# Reshaping a Nanobody Surface Against a CheY-like Receiver Domain

The target was a CheY-like receiver domain from Hymenobacteraceae, the kind of small signalling domain that bacteria switch by phosphorylating an aspartate. The binder was a nanobody, a single antibody domain that reaches its target mainly through three loops, CDR1, CDR2 and CDR3. Every structure and every verdict on binding below was computed; none was measured at the bench.

Target sequence: MKTFIIDDDPISLFLTEQTLRVEGFSEDICCFMEAEAALNHITSDIRNNPPDVFFLDVNMPYMNGWEFLDALRPYAGQLTECRIYILTSSLDISDHEKVKEYPFVHRLFHKPISNEDVQVILSEKRSEAN

Starting nanobody sequence: QVQLQESGGGLVQPGGSLRLSCAASGSTSNIVLMGWYRQDPGKGRELVALIARDGSTYYAGSVKGRFTISRDNAKNTVYLEMSSLKPEDTAVYYCNARLLGPDSRVDHFWGQGTQVTVSS

This is the structural model for those sequences.
């Protein structure tokens, strides 16, 4: 399962990756500390190799997570099988309200993502396959 | 290529203190995170502490308040100050460097490990 983690905090990035690997979520994980670099990588071959899952931090410098999602809108046709998860550390409800502008986002999780959060994701994918 | 050289392990009594060092050499510019792991025989490696280039840190719950990770950027060296040591802290301690390359591939480099033994 081709998985992307996009987070400018190297500790948060590592902890997310570790939780995904420990829970058996994916062996194919690509990590980015900059949203624009991730966007360029993904869109360069999106028609042939669309991602399966994103874990996306919203608070990043230069291009934040919302701007990243806006840049993906023209590629919506290639992302129909892709699951997009937002990661937030904010206690402010503004992220929960703003995510409503992005109906293609599957869930919002509070960082750090827990083993239970990952198991919820895995359970949902298994149900959809059946 | 990154090489990691650990030092500072040894035998210490319960309640004692040790300082571990990990010097990084080679192509260190892509290191985004350094840290310490520990391993008991026959078990997987357990995360102990992490430090990012900006000085932010993370500690496992079992060592928080007793261990302090720090770095000297000029020497490319990371330290683990261990105090109030307990027998359950006995392990081989491994330094790790996590690199994020230009194509966003993650590489890990490991030291050879240093033994810490806490025993009366």
């Amino acid at each position: 399962m081709k998985t992307f983690i996009i987070d400018d905090d190297p500790i948060s990035l590592f902890l997310t990756e570790q939780t995904l690997r420990v829970e058996g979520f994916s062996e194919d994980i690509c990590c980015f500390m900059e949203a624009e670099a991730a966007l360029n990588h993904i869109t360069s071959d999106i028609r042939n190799n669309p991602p399966d899952v994103f874990f996306l931090d919203v608070n990043m410098p230069y291009m934040n997570g919302w701007e990243f999602l806006d840049a993906l809108r023209p590629y919506a046709g290639q992302l129909t099988e892709c699951r997009i998860y937002i990661l937030t550390s904010s206690l402010d409800i503004s992220d929960h309200e703003k995510v409503k502008e992005y109906p293609f986002v599957h869930r919002l999780f509070h960082k750090p993502i827990s083993n239970e959060d990952v198991q919820v994701i895995l359970s949902e994918k298994r149900s959809e396959a059946n | 290529q990154v090489q990691l050289q650990e030092s500072g392990g040894g035998l210490v009594q319960p309640g004692g203190s040790l300082r571990l060092s990990c010097a990084a050499s080679g192509s260190t510019s892509n290191i985004v995170l350094m840290g310490w792991y520990r391993q008991d025989p026959g078990k997987g490696r357990e995360l102990v502490a992490l430090i990012a280039r900006d000085g932010s840190t993370y500690y496992a719950g079992s060592v928080k308040g007793r261990f302090t990770i720090s770095r000297d950027n000029a020497k490319n060296t990371v330290y683990l100050e261990m105090s109030s040591l307990k027998p359950e802290d006995t392990a081989v301690y491994y330094c790790n460097a996590r690199l994020l390359g230009p194509d966003s591939r993650v590489d890990h480099f490991w030291g050879q490990g240093t033994q810490v033994t806490v025993s009366s």

Residues in both chains are numbered sequentially from the first one shown.

The site on the target was mostly greasy. One helix offered Pro10, Ile11, Leu13, Phe14 and Leu15, and a neighbouring strand offered Cys30, Cys31 and Phe32, with Met33 just beyond it. Ala37 and His41 lay on another helix. Two acidic residues, Asp9 and Glu17, added negative charge.

In the starting model, the binder's Val32 and Leu33 (CDR1) and Leu50, Ala52 and Tyr58 (CDR2) covered the helix, with Val32 also touching Met33. From CDR3, Leu100, Ser104 and Val106 met the strand side, His108 touched Phe14, and Arg98 paired its positive charge with Glu17 while also touching Phe14. This was the first parent sequence.

## Y58M/V106I

With Y58M/V106I, the overall complex seemed more loosely bound in the model than the parent sequence, which was kept. Position 58 is in CDR2 and position 106 in CDR3. Met58 rested against the target's Ile11 and Leu15, just as Tyr58 had, and Ile106 kept Val106's contact with Cys31. Both swaps exchanged one largely hydrophobic side chain for another, and the contacts did not explain the loss. Since the mutations came together, neither could be blamed alone.

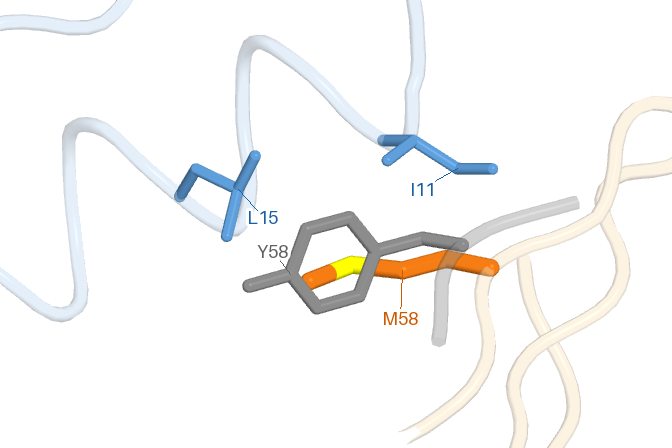
Close-up of Y58M beside target residues Ile11 and Leu15, with the old side chain in gray, the new one in orange and the target's residues in blue. Only one of the repeated predictions is pictured each time, with dashes for its possible hydrogen bonds; the text follows the consensus of the predictions, so the two can differ.

## S56G/T57P/L100E/S104T

The S56G/T57P/L100E/S104T variant's predicted affinity for the target decreased sharply, and the parent sequence stayed in place. In that parent, Ser56 and Thr57 (CDR2) only grazed Ile11, while Leu100 and Ser104 (CDR3) sat against Cys31, Leu100 also touching Met33 and Ser104 touching Phe32. With all four mutations, the model no longer settled on a dependable arrangement, so no new contacts could be read from it. One plausible contributor was Glu100, which put a negative charge where a greasy side chain had met Cys31 and Met33, but the other three changes may have mattered too.

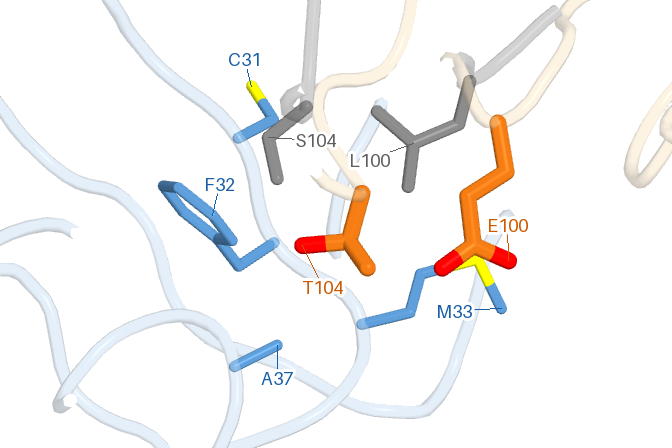
Close-up of S104T and L100E near target residues Cys31, Phe32, Met33 and Ala37.

## S56R/S104G/V106I/H108E

The S56R/S104G/V106I/H108E variant of the binder gained affinity, according to the prediction, and all four mutations were carried forward. In CDR2, Arg56 formed a salt bridge with the target's Asp9, where Ser56 had only brushed Ile11. In CDR3, Gly104 lay lightly against Cys31, Phe32, Met33 and Ala37, and Ile106 touched Cys31 and Met33 while its backbone hydrogen-bonded to the backbone of Cys31. Glu108 gave up His108's contact with Phe14.

The surroundings shifted as well. Tyr37 and Leu47, both framework residues, now met Phe14, and Arg105 reached Cys30. In exchange, Leu33 and Tyr58 lost Ile11, and Leu100 lost Cys31. The new pairing of opposite charges at position 56 may have helped, though the four mutations were not separated.

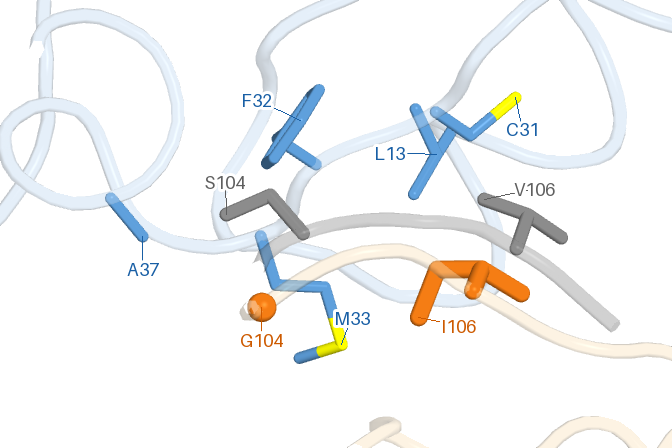
Close-up of S104G and V106I near target residues Leu13, Cys31, Phe32, Met33 and Ala37, with the old binder laid onto the new pose.

## L99A

With L99A, the overall complex seemed more tightly bound in the model, and the mutation joined the parent sequence. This was a single change in CDR3, so the predicted gain belonged to it alone. Yet neither Leu99 nor Ala99 made a steady contact with the target. Alanine is much smaller than leucine, but the contacts did not show why that should help.

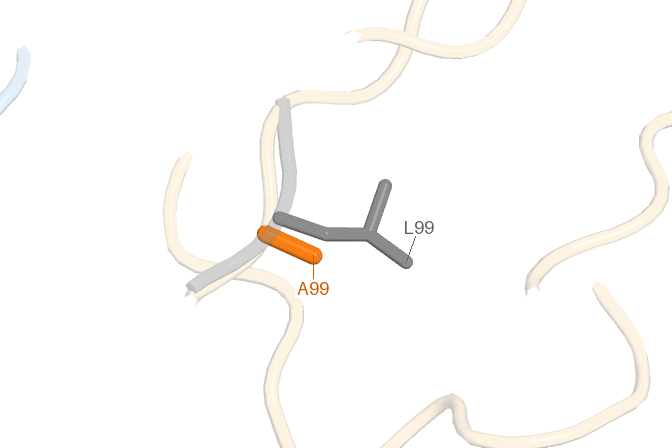
Close-up of L99A, with no target residue near enough to be drawn.

## R105L

The R105L variant's affinity for the target was maintained, by the model's estimate, and the parent sequence was left unchanged. Arg105, in CDR3, had been resting on the target's Cys30 and Phe32, and Leu105 covered the same two residues. The likely reading is that arginine's positive charge was not essential here, since an uncharged, greasy side chain filled the role about equally well.

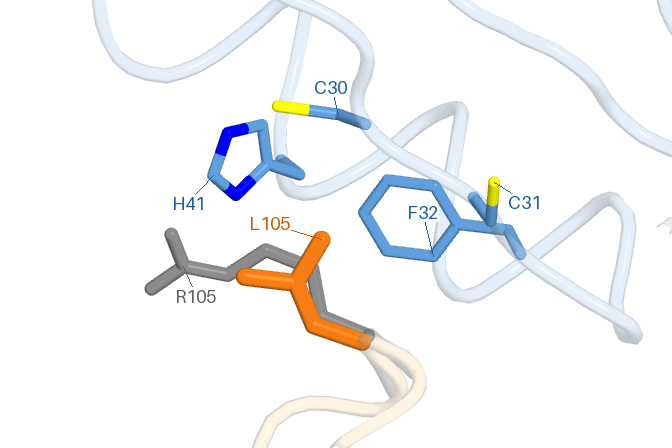
Close-up of R105L near target residues Cys30, Cys31, Phe32 and His41.

## R105E

The R105E variant of the binder kept its affinity, again as a prediction, and the parent sequence still held Arg105. This was a harsher test of the same CDR3 position, because it reversed the charge. Glu105 nevertheless lay against Cys30 and Phe32 as arginine had. The sign of the charge therefore seemed to matter little at this spot.

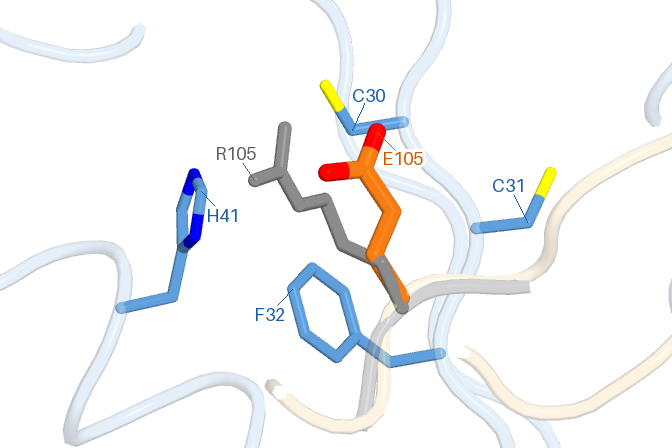
Close-up of R105E near target residues Cys30, Cys31, Phe32 and His41.

## R56Y/Y58L/L100D/G104F

With R56Y/Y58L/L100D/G104F, the overall complex seemed far more loosely bound in the model, and none of the mutations was kept. The parent sequence had Arg56 bridged to Asp9 and Tyr58 against Leu15, both from CDR2. In CDR3, Leu100 lightly touched Met33, and Gly104 lay close to Cys31, Phe32, Met33 and Ala37. The variant gave no trustworthy pose from which to read replacements for these contacts. The bulk of Phe104, placed where glycine had fitted near four target residues, may have caused crowding, but any of the four changes could have contributed.

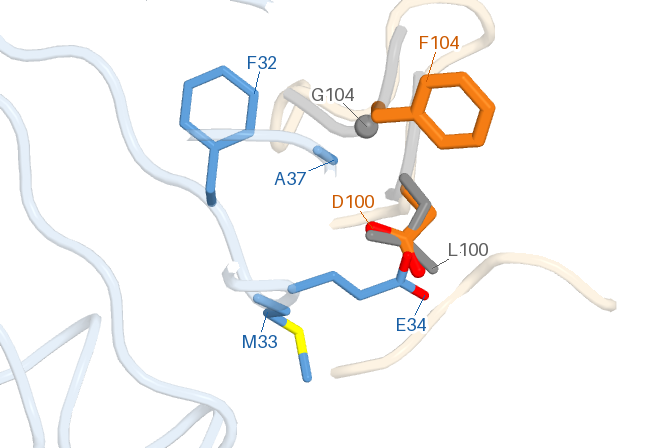
Close-up of G104F and L100D near target residues Phe32, Met33, Glu34 and Ala37.

## L33E

The L33E variant's predicted affinity for the target decreased greatly, so Leu33 remained in the parent sequence. From CDR1, Leu33 had touched the target's Pro10 and Phe14. Glu33 kept only Pro10, and its neighbour Val32 lost its own contact with Pro10. Here the mutation stood alone, so the effect was its own. A charged side chain was probably a poor match for this greasy stretch of helix.

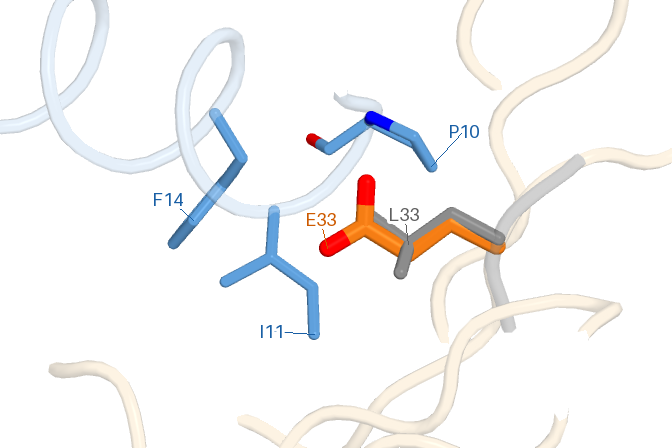
Close-up of L33E near target residues Pro10, Ile11 and Phe14.

## Y58F

The Y58F variant of the binder kept its affinity in the prediction, and Tyr58 stayed in the parent sequence. Tyrosine and phenylalanine differ by a single hydroxyl group, and in this CDR2 position both rested on the target's Leu15. The hydroxyl thus appeared to add little, with the aromatic ring sufficient for the contact.

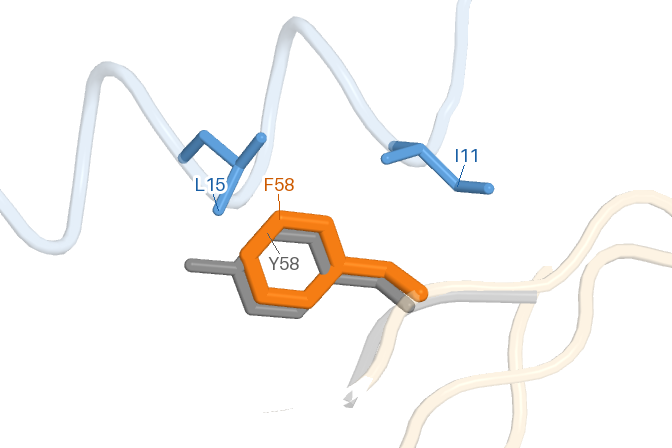
Close-up of Y58F near target residues Ile11 and Leu15.

## R56W/Y58G/R105Q/I106L

With R56W/Y58G/R105Q/I106L, the overall complex seemed much more loosely bound in the model, and the parent sequence was retained. In CDR2, Trp56 traded the salt bridge with Asp9 for a contact with Ile11, and Gly58 left Leu15 uncovered. In CDR3, Gln105 kept Phe32 but lost Cys30. Leu106 still touched Cys31, kept the backbone hydrogen bond there and reached Leu13, but let go of Met33. Leu33 also lost Pro10. Glycine's lack of a side chain may have been part of the problem, though the mutations cannot be ranked against one another.

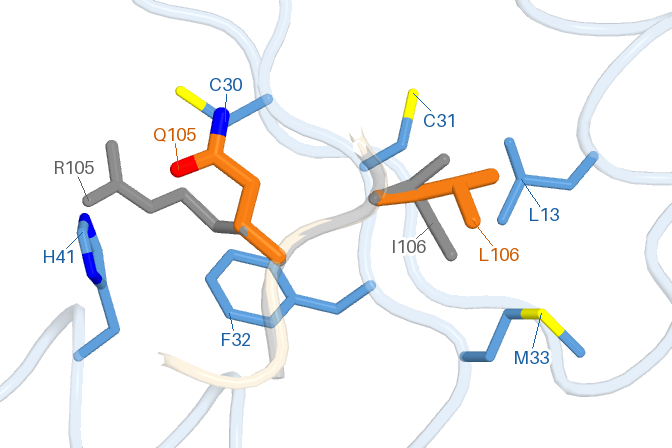
Close-up of R105Q and I106L near target residues Leu13, Cys30, Cys31, Phe32, Met33 and His41.

## D107E

The D107E variant's affinity for the target increased, according to the model, and Glu107 entered the parent sequence. The mutation was made alone, in CDR3. It kept the negative charge and lengthened the side chain slightly, but neither Asp107 nor Glu107 held a steady contact with the target. The contacts offered no explanation for the gain.

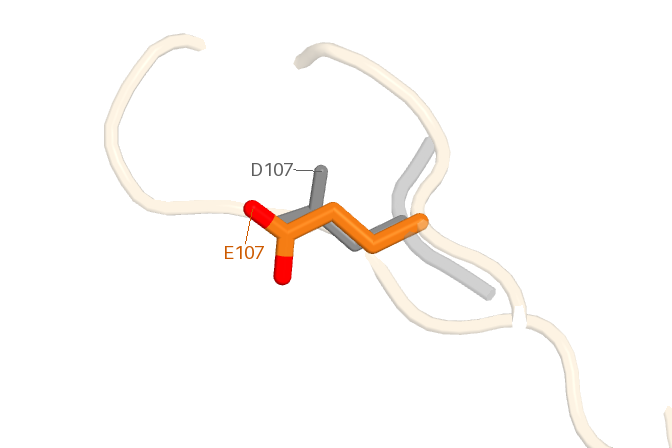
Close-up of D107E, with no target residue near enough to be drawn.

## M34V

The M34V variant of the binder kept its affinity, as far as the prediction could tell, and Met34 stayed in the parent sequence. Position 34 is in CDR1, next to the important-looking Leu33, yet neither Met34 nor Val34 steadily touched the target. Exchanging one hydrophobic side chain for a smaller one here had no clear consequence.

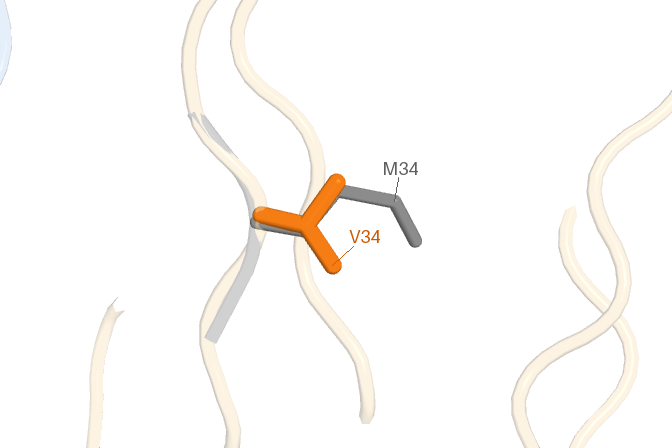
Close-up of M34V, with no target residue near enough to be drawn.

## R56I/L100N

With R56I/L100N, the overall complex seemed just as tightly bound in the model, and the parent sequence was not changed. In CDR2, Ile56 gave up the salt bridge with Asp9 but rested on Ile11 instead. In CDR3, Asn100 lost Leu100's contact with Met33. Meanwhile Leu33 picked up Ile11. The new greasy contacts may have made up for the missing charge pair, which would mean that the salt bridge was useful but replaceable.

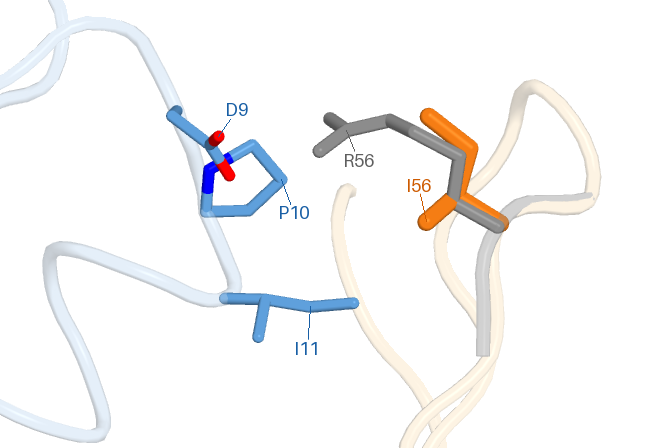
Close-up of R56I near target residues Asp9, Pro10 and Ile11.

## Y58M/L100P

The Y58M/L100P variant's predicted affinity for the target increased, and both mutations were carried forward. Met58, in CDR2, held Leu15 as Tyr58 had, while Pro100, in CDR3, no longer touched Met33. Arg56 kept its salt bridge with Asp9 and added a contact with Ile11. Arg98 lost its contact with Phe14 but remained bridged to Glu17. Methionine's greasy side chain suited Leu15, but so had tyrosine's ring, so the contacts did not settle which mutation brought the gain.

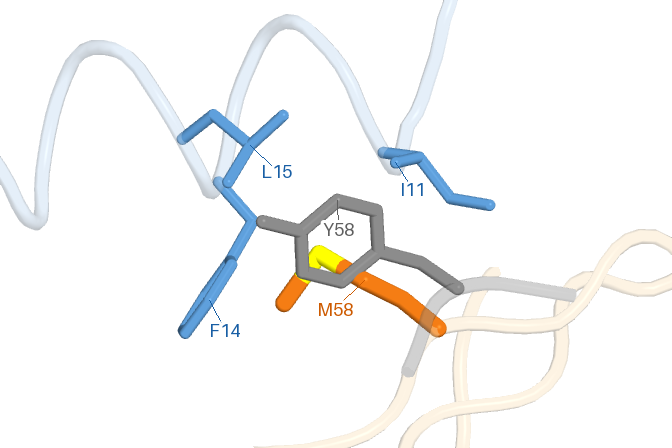
Close-up of Y58M near target residues Ile11, Phe14 and Leu15.

## L33F/R105V

The L33F/R105V variant of the binder lost affinity in the prediction, and the parent sequence stood. Phe33 touched Pro10, Ile11 and Phe14, one residue more than Leu33 had. Met58 also gained Ile11, and Arg98 regained Phe14. Against that, Val32 lost Pro10, Ala52 lost Ile11, and Val105 kept Phe32 but not Cys30. The larger ring in CDR1 may have disturbed its neighbours, although the smaller Val105 in CDR3 could also have played a part.

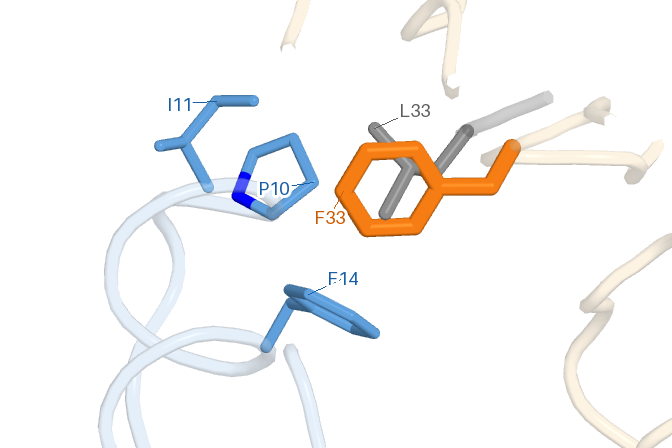
Close-up of L33F near target residues Pro10, Ile11 and Phe14.

## N30R/M58E/P100I/R105E

With N30R/M58E/P100I/R105E, the overall complex seemed just as tightly bound in the model, and the parent sequence was kept. Arg30, in CDR1, made no steady contact, and neither had Asn30. In CDR2, Glu58 moved from Leu15 to Ile11. In CDR3, Ile100 came only lightly near the target's Glu34, Glu105 still covered Cys30 and Phe32, and Arg98 regained Phe14. The contacts were largely rearranged rather than lost, which may be why the balance held; opposing effects could also have cancelled out.

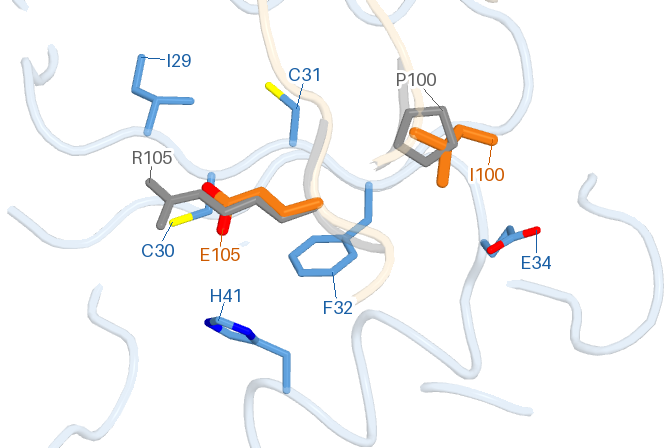
Close-up of R105E and P100I near target residues Ile29, Cys30, Cys31, Phe32, Glu34 and His41.

## L33V/R56S

The L33V/R56S variant's predicted affinity for the target decreased severely, and neither mutation was kept. Val33, in CDR1, still met Pro10 but lost Phe14. Ser56, in CDR2, lost the salt bridge with Asp9 and merely grazed Ile11. Arg98 did gain Phe14, but that evidently did not compensate. Both new side chains were smaller than the old ones and probably left the helix less well covered, though their separate shares are unknown.

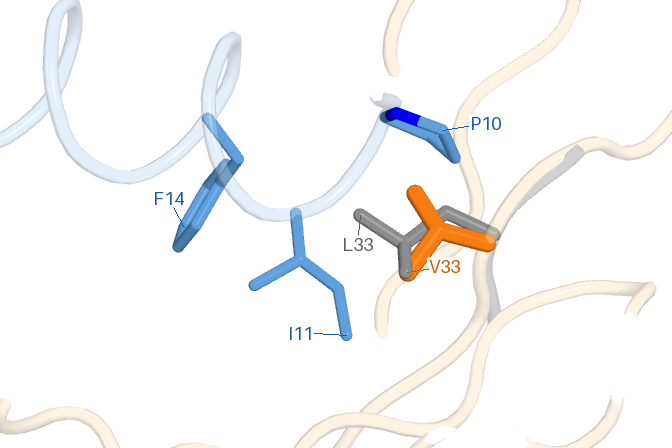
Close-up of L33V near target residues Pro10, Ile11 and Phe14.

## The Final Design

The best design overall was the parent sequence established by Y58M/L100P. Relative to the start it carried S56R, Y58M, L99A, L100P, S104G, V106I, D107E and H108E, and it was predicted to bind far more strongly.

Final nanobody sequence: QVQLQESGGGLVQPGGSLRLSCAASGSTSNIVLMGWYRQDPGKGRELVALIARDGRTMYAGSVKGRFTISRDNAKNTVYLEMSSLKPEDTAVYYCNARAPGPDGRIEEFWGQGTQVTVSS

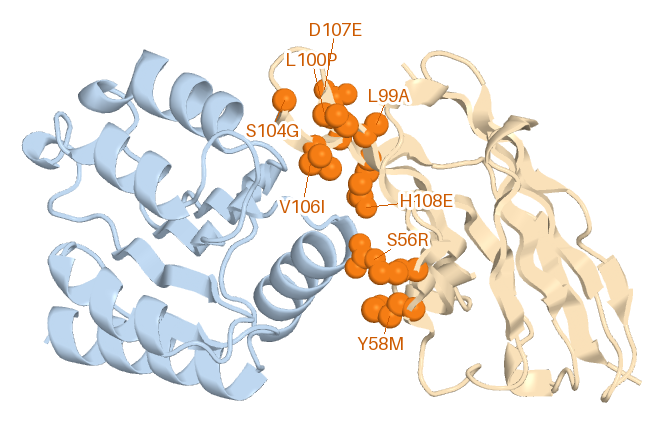
The whole final complex, with the target in pale blue, the binder in pale orange and the side chains that differ from the start as orange spheres.

## What This Target Wants from a Binder

The predictions favored a greasy surface over the target's helix, with charge placed only at its edges. At position 33, leucine served best: glutamate alone was strongly disfavored, and phenylalanine and valine appeared only in weaker pairs. Val32, Leu50, Ala52, Tyr37 and Leu47 supported the same surface, but were never varied.

Position 56 favored arginine facing Asp9. Isoleucine, resting on Ile11, was tolerated alongside L100N, whereas serine was part of a much weaker pair. Arg98, facing Glu17, was a sensible charge match but was not tested. Position 58 accepted tyrosine or phenylalanine against Leu15, and methionine in the final setting; glycine there appeared only in a failing combination.

In CDR3, Ile106 combined greasy contacts with a backbone hydrogen bond to Cys31. Position 105 was forgiving, since arginine, leucine and glutamate all covered Cys30 and Phe32. Glycine at 104 suited a tight spot, while an acid at 100 occurred only in groups that fared far worse; both lessons remain tentative because those mutations came in groups. Finally, L99A and D107E were each predicted to help without touching the target, a reminder that a list of contacts does not explain everything.